Scientist: How does a small helical binder grip a surface where exposed nonpolar side chains lie among charged and polar ones? The target is the HTH-type transcriptional regulator SarZ from Psychromonas.

Target sequence: MPHSQLKFESFIYLMKKNWPDAYKGLFLLFPRIERIASDINNKIDNIMKAQDLLASDFHLLTAIRRSNSVPPFELKPSELCNYMLFSWGGLSKVMKRLEAKEIITRVSSEEDKRISMIRLTEKGRSIVDTSVLELQTIQAQLLDGFTNEEITLLDKLLAKLVNNIES

Starting minibinder: SKAKEKVIERLLRMLKILRKDLSEAVDKYSKAKEKAFKSGSDEDKKKVDSDKESAEDIAERMARVRKKLAKAEQ

A model of the two together, with the target as the first chain:
């Protein structure tokens, strides 16, 4: 099994020692965010791999799952493509795989029968709901030792950064 | 080491079993939510809370096993 054993402190040590000019201008926040994001992505990969699925499958399924508060959970292919930032070819590949596994299905839209809606099956709903709960409990353990005030402040500060990216 | 490999194998088997248990508990929770939405009764809403707690307990067990697995792979 591949794994990384390099601790973040080793990165800091090597930067200070071997590349001090770059270290002086470095905002450690960004390497930390990259490490955290990589860890979260690895956890998603592991959860999906155990079910013979891909991380791209998880992202598509969660997008469909949040389309409504109650069944049916469905979206237009155009909505999925825009929301997921997939190319049409990339989205088509994911949809074919999930349809073959009976995780999604196609149904005619009530508003326009020419449009096939992409609907989450009961099997698909079970997979996504189970996977999301599993991920959320893993993430909650990462927050062990934080106060509610610390979590709220961290979220507020990260939201400011996200806003700078999106504006 | 061979002892390290046996620990890892056992933890992976535990995760497989727990994942099946979690899926079943999540499905029960989903059915309970649907029934409570249709009935609106306090009894059905209380069942929702109970089934949610059961699913969360299993997910927490899985998270602990994953933490042990990560440590064993170090």

Colleague: The binder lays two helices against a largely helical site. All structures and binding effects here are computed, not measured, and may be mistaken.

Scientist: Take R19V/L22V/K33Y. In the binder's first helix, R19 meets target Q51 and pairs with E134, L22 touches target T130, and K33 lies near the target's similarly charged R65. I claim this mutant binds better. Agree or disagree?

Colleague: Disagree; predicted binding is worse. No reliable pose emerges, so lost charge pairing and reduced packing are only possible explanations.

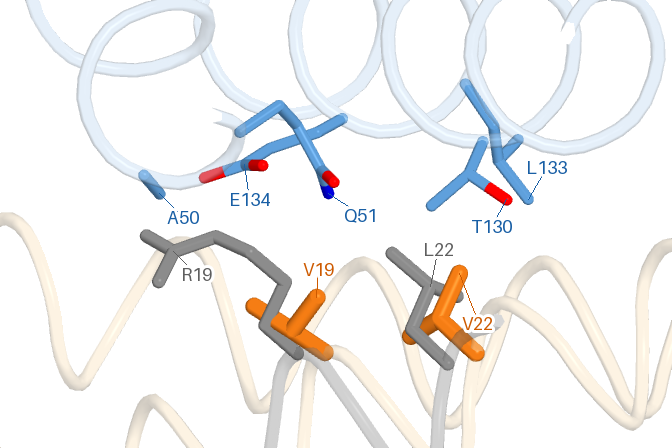
Binder replacements R19V and L22V near target Q51, T130 and E134, with old side chains gray, new ones orange and target residues blue. In every panel, a dashed line is a polar contact in that particular model; the discussion ignores those that don't recur across predictions.

Scientist: In S23Q/D57K, binder S23 hydrogen-bonds to target S126, while D57, on the second helix, has no steady partner. Should this bind worse?

Colleague: No, it is expected to bind better and becomes the baseline. Q23 keeps that bond and K57 stays clear of the target, so the contacts leave the gain unexplained.

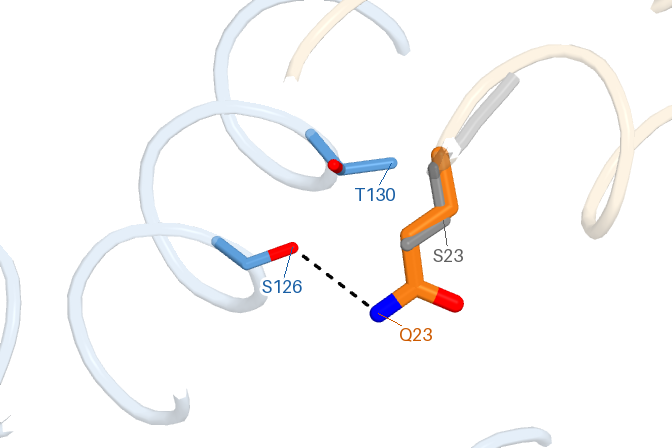
Binder S23Q beside target S126 and T130.

Scientist: Suppose R19A/E60K were present. Binder R19 forms a salt bridge with target E134, and E60 grazes target T137. Would we have a poorer binder?

Colleague: Yes, a poorer one, by prediction. K60 rests against T137, but A19 loses the bridge and binder M62 leaves E134. Removing that acid's positive partner plausibly hurts.

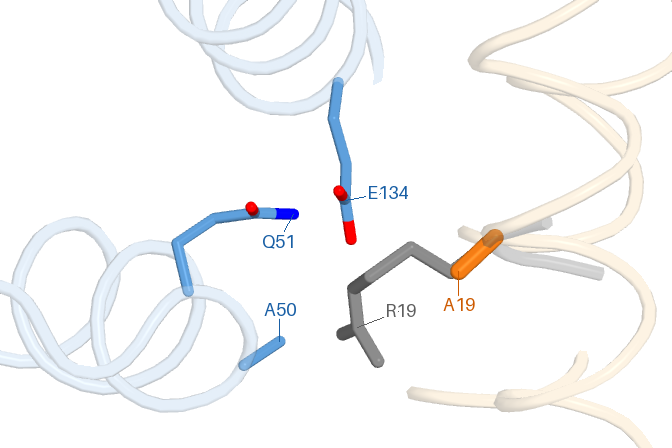
Binder R19A near target A50, Q51 and E134.

Scientist: Binder S30 hydrogen-bonds to target R125, E34 brushes target P71, and R66 pairs with target E134 and touches I138. Does S30N/E34D/R66Y strengthen binding?

Colleague: Yes, stronger binding is predicted, and all three carry forward. N30 lies against R125 and hydrogen-bonds to target D129. D34 takes over binder D27's salt bridge to R125. Y66 hydrogen-bonds to E134 while covering it and I138, apparently suiting that mixed surface. Any of them could contribute.

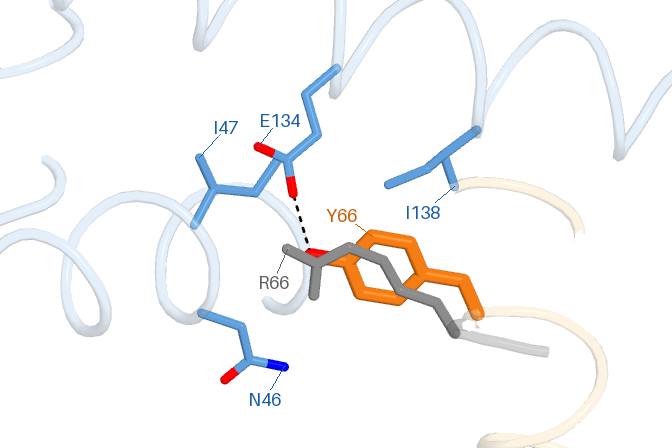
Binder R66Y near target E134 and I138.

Scientist: Consider N30G/A63I. Binder N30 engages target R125 and D129; A63 touches target T137 and makes a backbone hydrogen bond with Q141. My claim is that this beats the baseline.

Colleague: I disagree; modelled binding is far worse. G30 loses D129 and scarcely reaches R125. I63 contacts target T137, I138 and Q141, but binder L22 and A59 lose packing. Flexible glycine and beta-branched isoleucine may both suit these helices poorly.

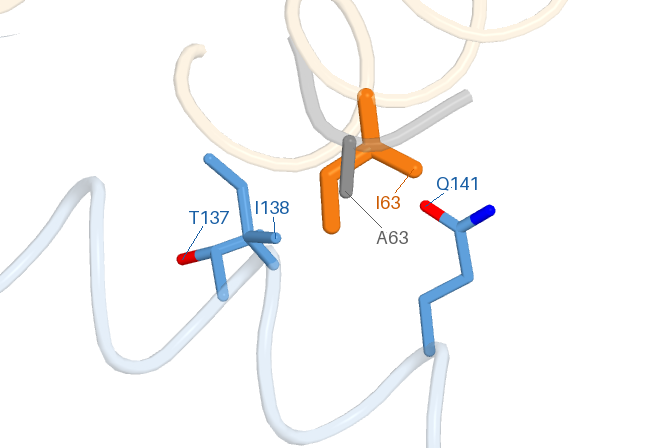
Binder A63I beside target T137, I138 and Q141.

Scientist: N30G/F37A removes that same asparagine, along with the binder ring touching V70 in a target loop. In deciding what to keep, should we expect worse binding?

Colleague: Yes, worse than the baseline in the prediction. G30 again loses D129, and A37 has no lasting contact. Both side chains are probably too short.

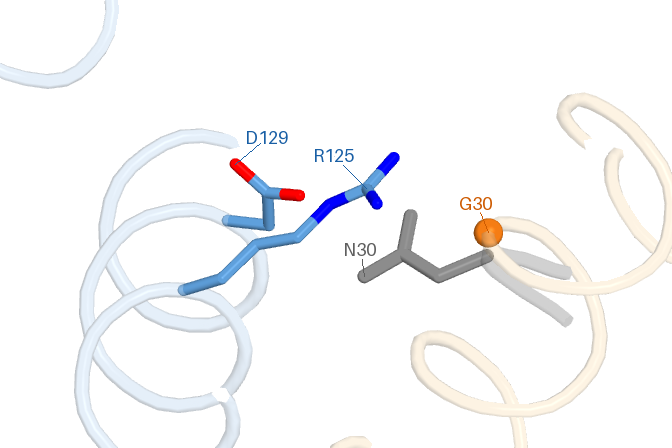
Binder N30G near target R125 and D129.

Scientist: Suppose we make L22I/Y66F. Binder L22 touches target T130 and E134, while Y66 bonds to E134 and covers I138. Would binding suffer?

Colleague: Yes, the predicted loss is large. I22 meets target T130 and L133, while F66 retains only I138. Neither holds E134 now, suggesting that leucine's shape, tyrosine's hydroxyl or both matter.

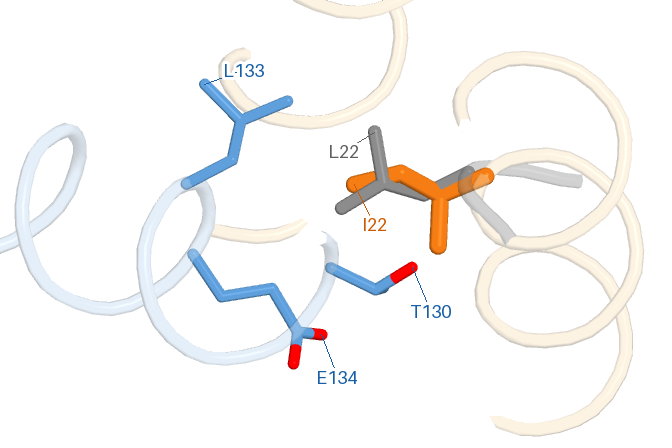
Binder L22I beside target T130, L133 and E134.

Scientist: Binder R19 contacts target Q51 and E134, and A59 sits against target L133 and T137. Does R19Y/A59E bring stronger binding?

Colleague: No, computed binding weakens greatly, with no trustworthy pose. Losing the salt bridge while pushing an acid toward nonpolar L133 could explain it.

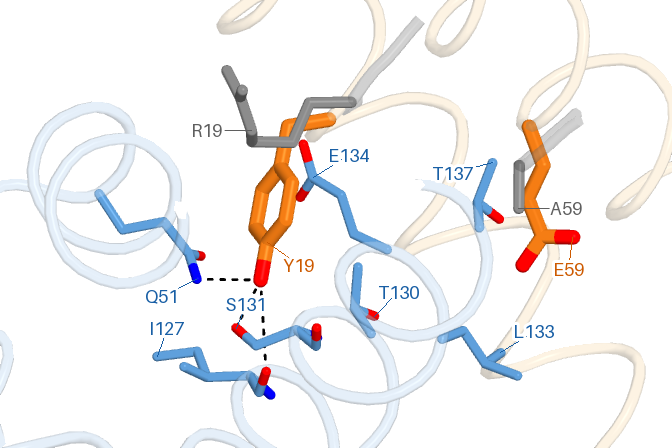
Binder R19Y and A59E near target Q51, L133, E134 and T137.

Scientist: In K4T/D27N, binder K4 has no steady contact and D27 hydrogen-bonds to target S126. I claim an improvement. Do you agree?

Colleague: No, predicted binding is about equal, so the baseline stays. T4 makes no contact and N27 keeps the bond, which seemingly needs no charge.

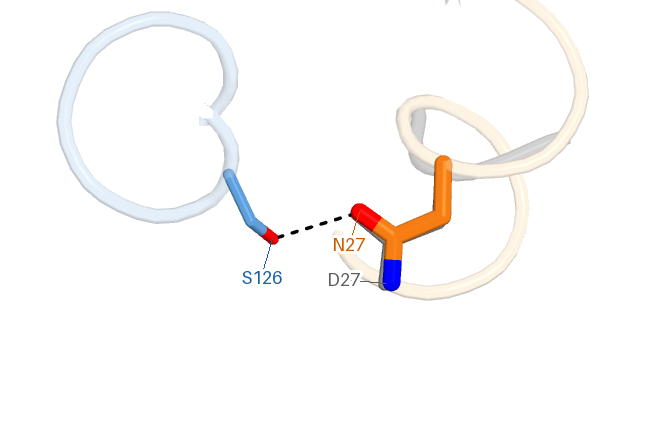
Binder D27N beside target S126.

Scientist: What about A55Q/A63L? Binder A55 just reaches target L133, and A63 meets target T137 and Q141. Should this mutant bind worse?

Colleague: No, it should bind better according to the prediction, and both replacements stay. Q55 leans against L133, while L63 spans target T137, A140 and Q141. Binder L22 also shifts from target E134 to L133. The longer side chains probably cover more surface, with leucine fitting a helix more readily than isoleucine.

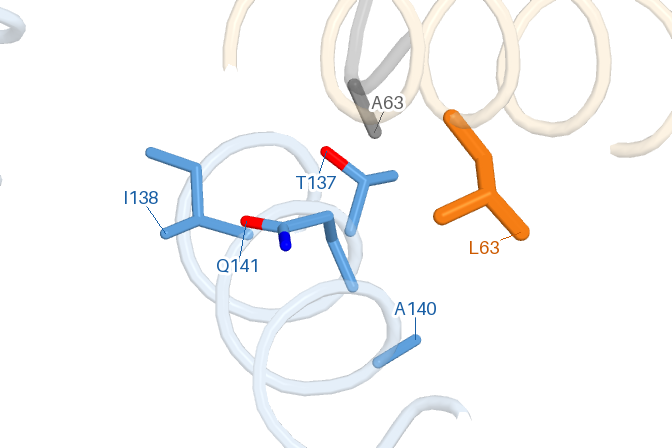
Binder A63L near target T137, I138, A140 and Q141.

Scientist: Imagine L22E/E73K. Binder L22 nestles against target T130 and L133; E73 has no regular partner. Would this be a poorer binder?

Colleague: Yes, far poorer in the prediction, and its pose is uncertain. An acid in that nonpolar contact, close to target E134, is the likelier cause.

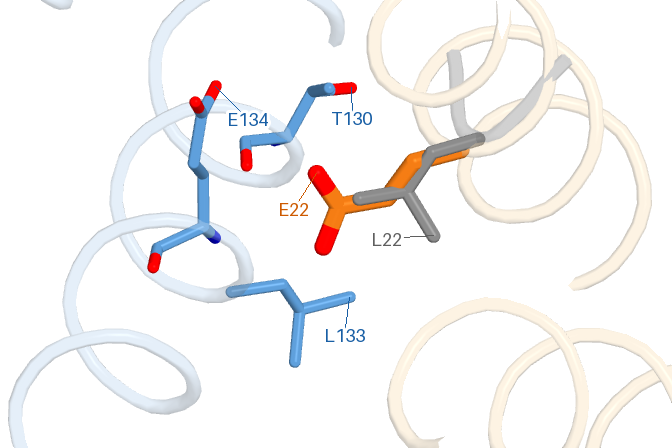
Binder L22E, laid onto the earlier design's pose, near target T130, L133 and E134.

Scientist: Binder D34 pairs with target R125, and Y66 bonds to target E134 while also touching I138 and Q141. Does D34Y/Y66H tighten binding?

Colleague: No, predicted binding falls sharply. Y34 finds no partner, and binder N30 and F37 lose packing against target R125 and V70. H66 keeps the hydrogen bond but misses Q141. The lost salt bridge and smaller ring may both contribute.

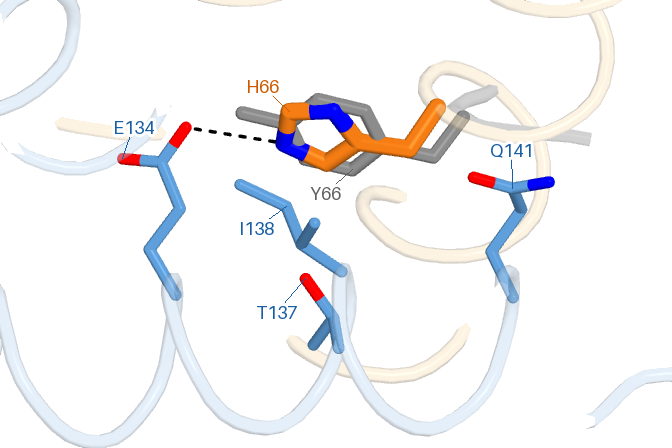
Binder Y66H near target E134, T137, I138 and Q141.

Scientist: For F37M/A59V, binder F37 touches target V70 and A59 now only skims target T137. I say this binds better. Agreed?

Colleague: Agreed, as a prediction, and it becomes the baseline. M37 still meets V70 and V59 still skims T137, so the contacts don't reveal why.

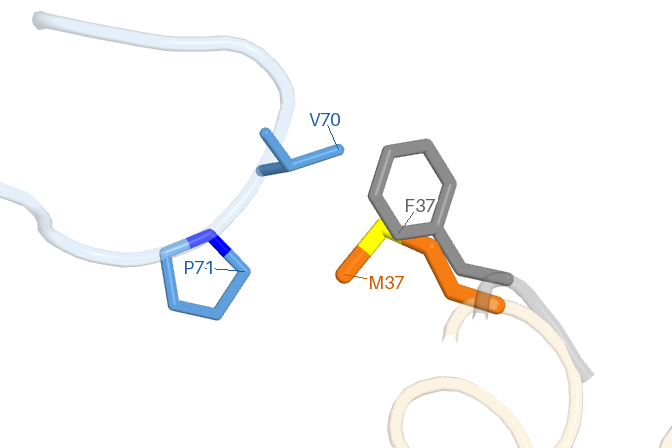
Binder F37M beside target V70 and P71.

Scientist: Binder L22 covers target T130 and L133, and L63 covers target T137, A140 and Q141. Should L22N/L63Y bind worse than the baseline?

Colleague: Yes, much worse, going by the prediction. N22 loses L133. Y63 gains a hydrogen bond to target D144 but leaves T137, while binder V26 and K67 lose packing against target T130 and D144. The new bond apparently cannot repay the lost packing.

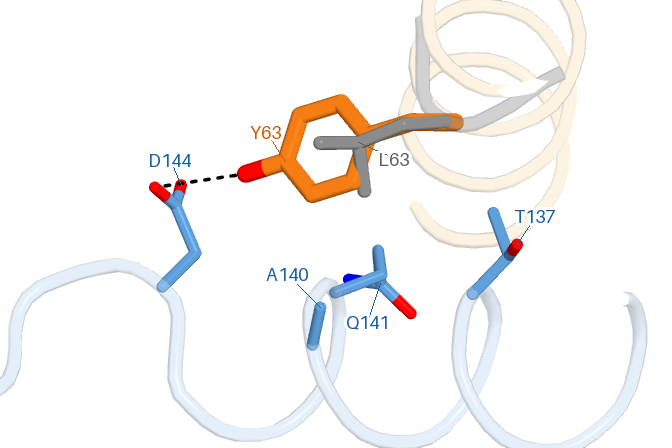
Binder L63Y near target T137, A140, Q141 and D144.

Scientist: Suppose M37H/R64K/A70S were present. Binder M37 touches target V70, R64 has no steady contact, and A70 grazes target Q141. Would binding deteriorate?

Colleague: No, it is predicted to be about as good as before, and the baseline stands. H37 keeps V70, K64 remains free, and S70 hydrogen-bonds to Q141. That bond may merely replace one to water.

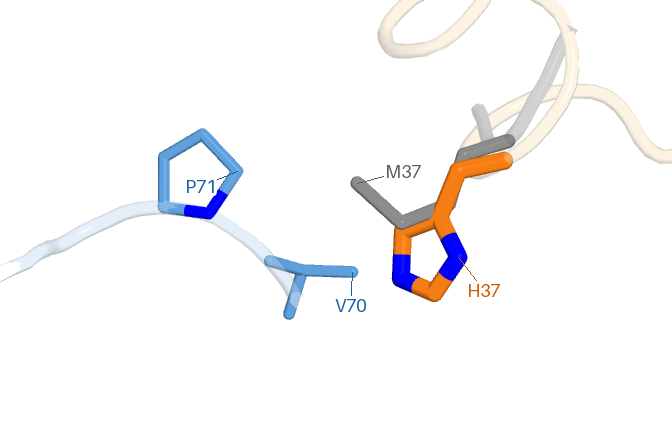
Binder M37H beside target V70 and P71.

Scientist: M37H/S39T alters that same contact with target V70, plus binder S39, which lacks a steady partner. Does stronger binding result?

Colleague: No, modelled binding roughly matches the baseline, which we keep. H37 again touches V70 and T39 stays uninvolved, suggesting that position 37 tolerates different sizeable side chains.

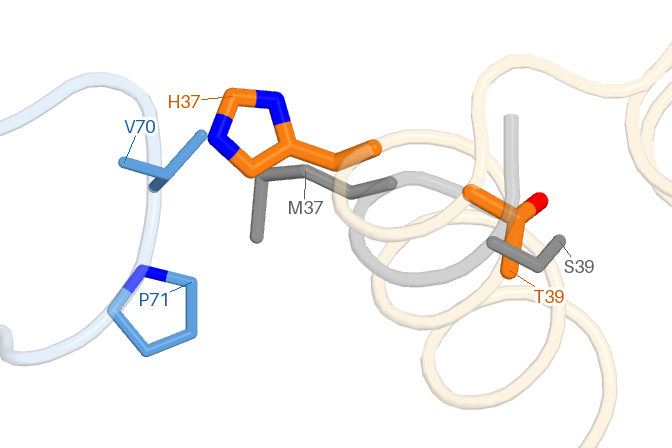
Binder M37H, from the M37H/S39T mutant, near target V70 and P71.

Scientist: Which design comes out best overall?

Colleague: The one carrying S23Q/S30N/E34D/F37M/A55Q/D57K/A59V/A63L/R66Y. It has a confidently modelled interface and is predicted to bind far better than the start.

Its sequence is: SKAKEKVIERLLRMLKILRKDLQEAVDKYNKAKDKAMKSGSDEDKKKVDSDKESQEKIVERMLRVYKKLAKAEQ

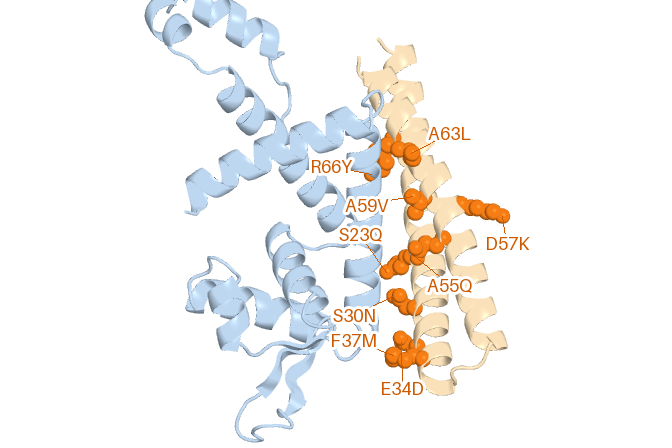
The whole final complex, with the target pale blue, the binder pale orange and side chains differing from the start as orange spheres.

Scientist: So what does this target want from a binder?

Colleague: The predictions favor nonpolar packing framed by well-placed polar partners, though replacements came in groups, leaving individual roles inferred. Binder L22 covers target T130 and L133, and L63 covers target T137, A140 and Q141. Target E134 takes a positive partner in binder R19 and a hydrogen bond from Y66, whose ring also covers target I138.

Further along, the predictions favor polar binder side chains at 23 and 27 for target S126, asparagine at 30 for target D129, an acid at 34 for target R125, and some bulk at 37 for target V70. They argue against removing R19, replacing L22 or Y66 even with similar residues, or putting glycine at 30, an acid at 59, or isoleucine or tyrosine at 63.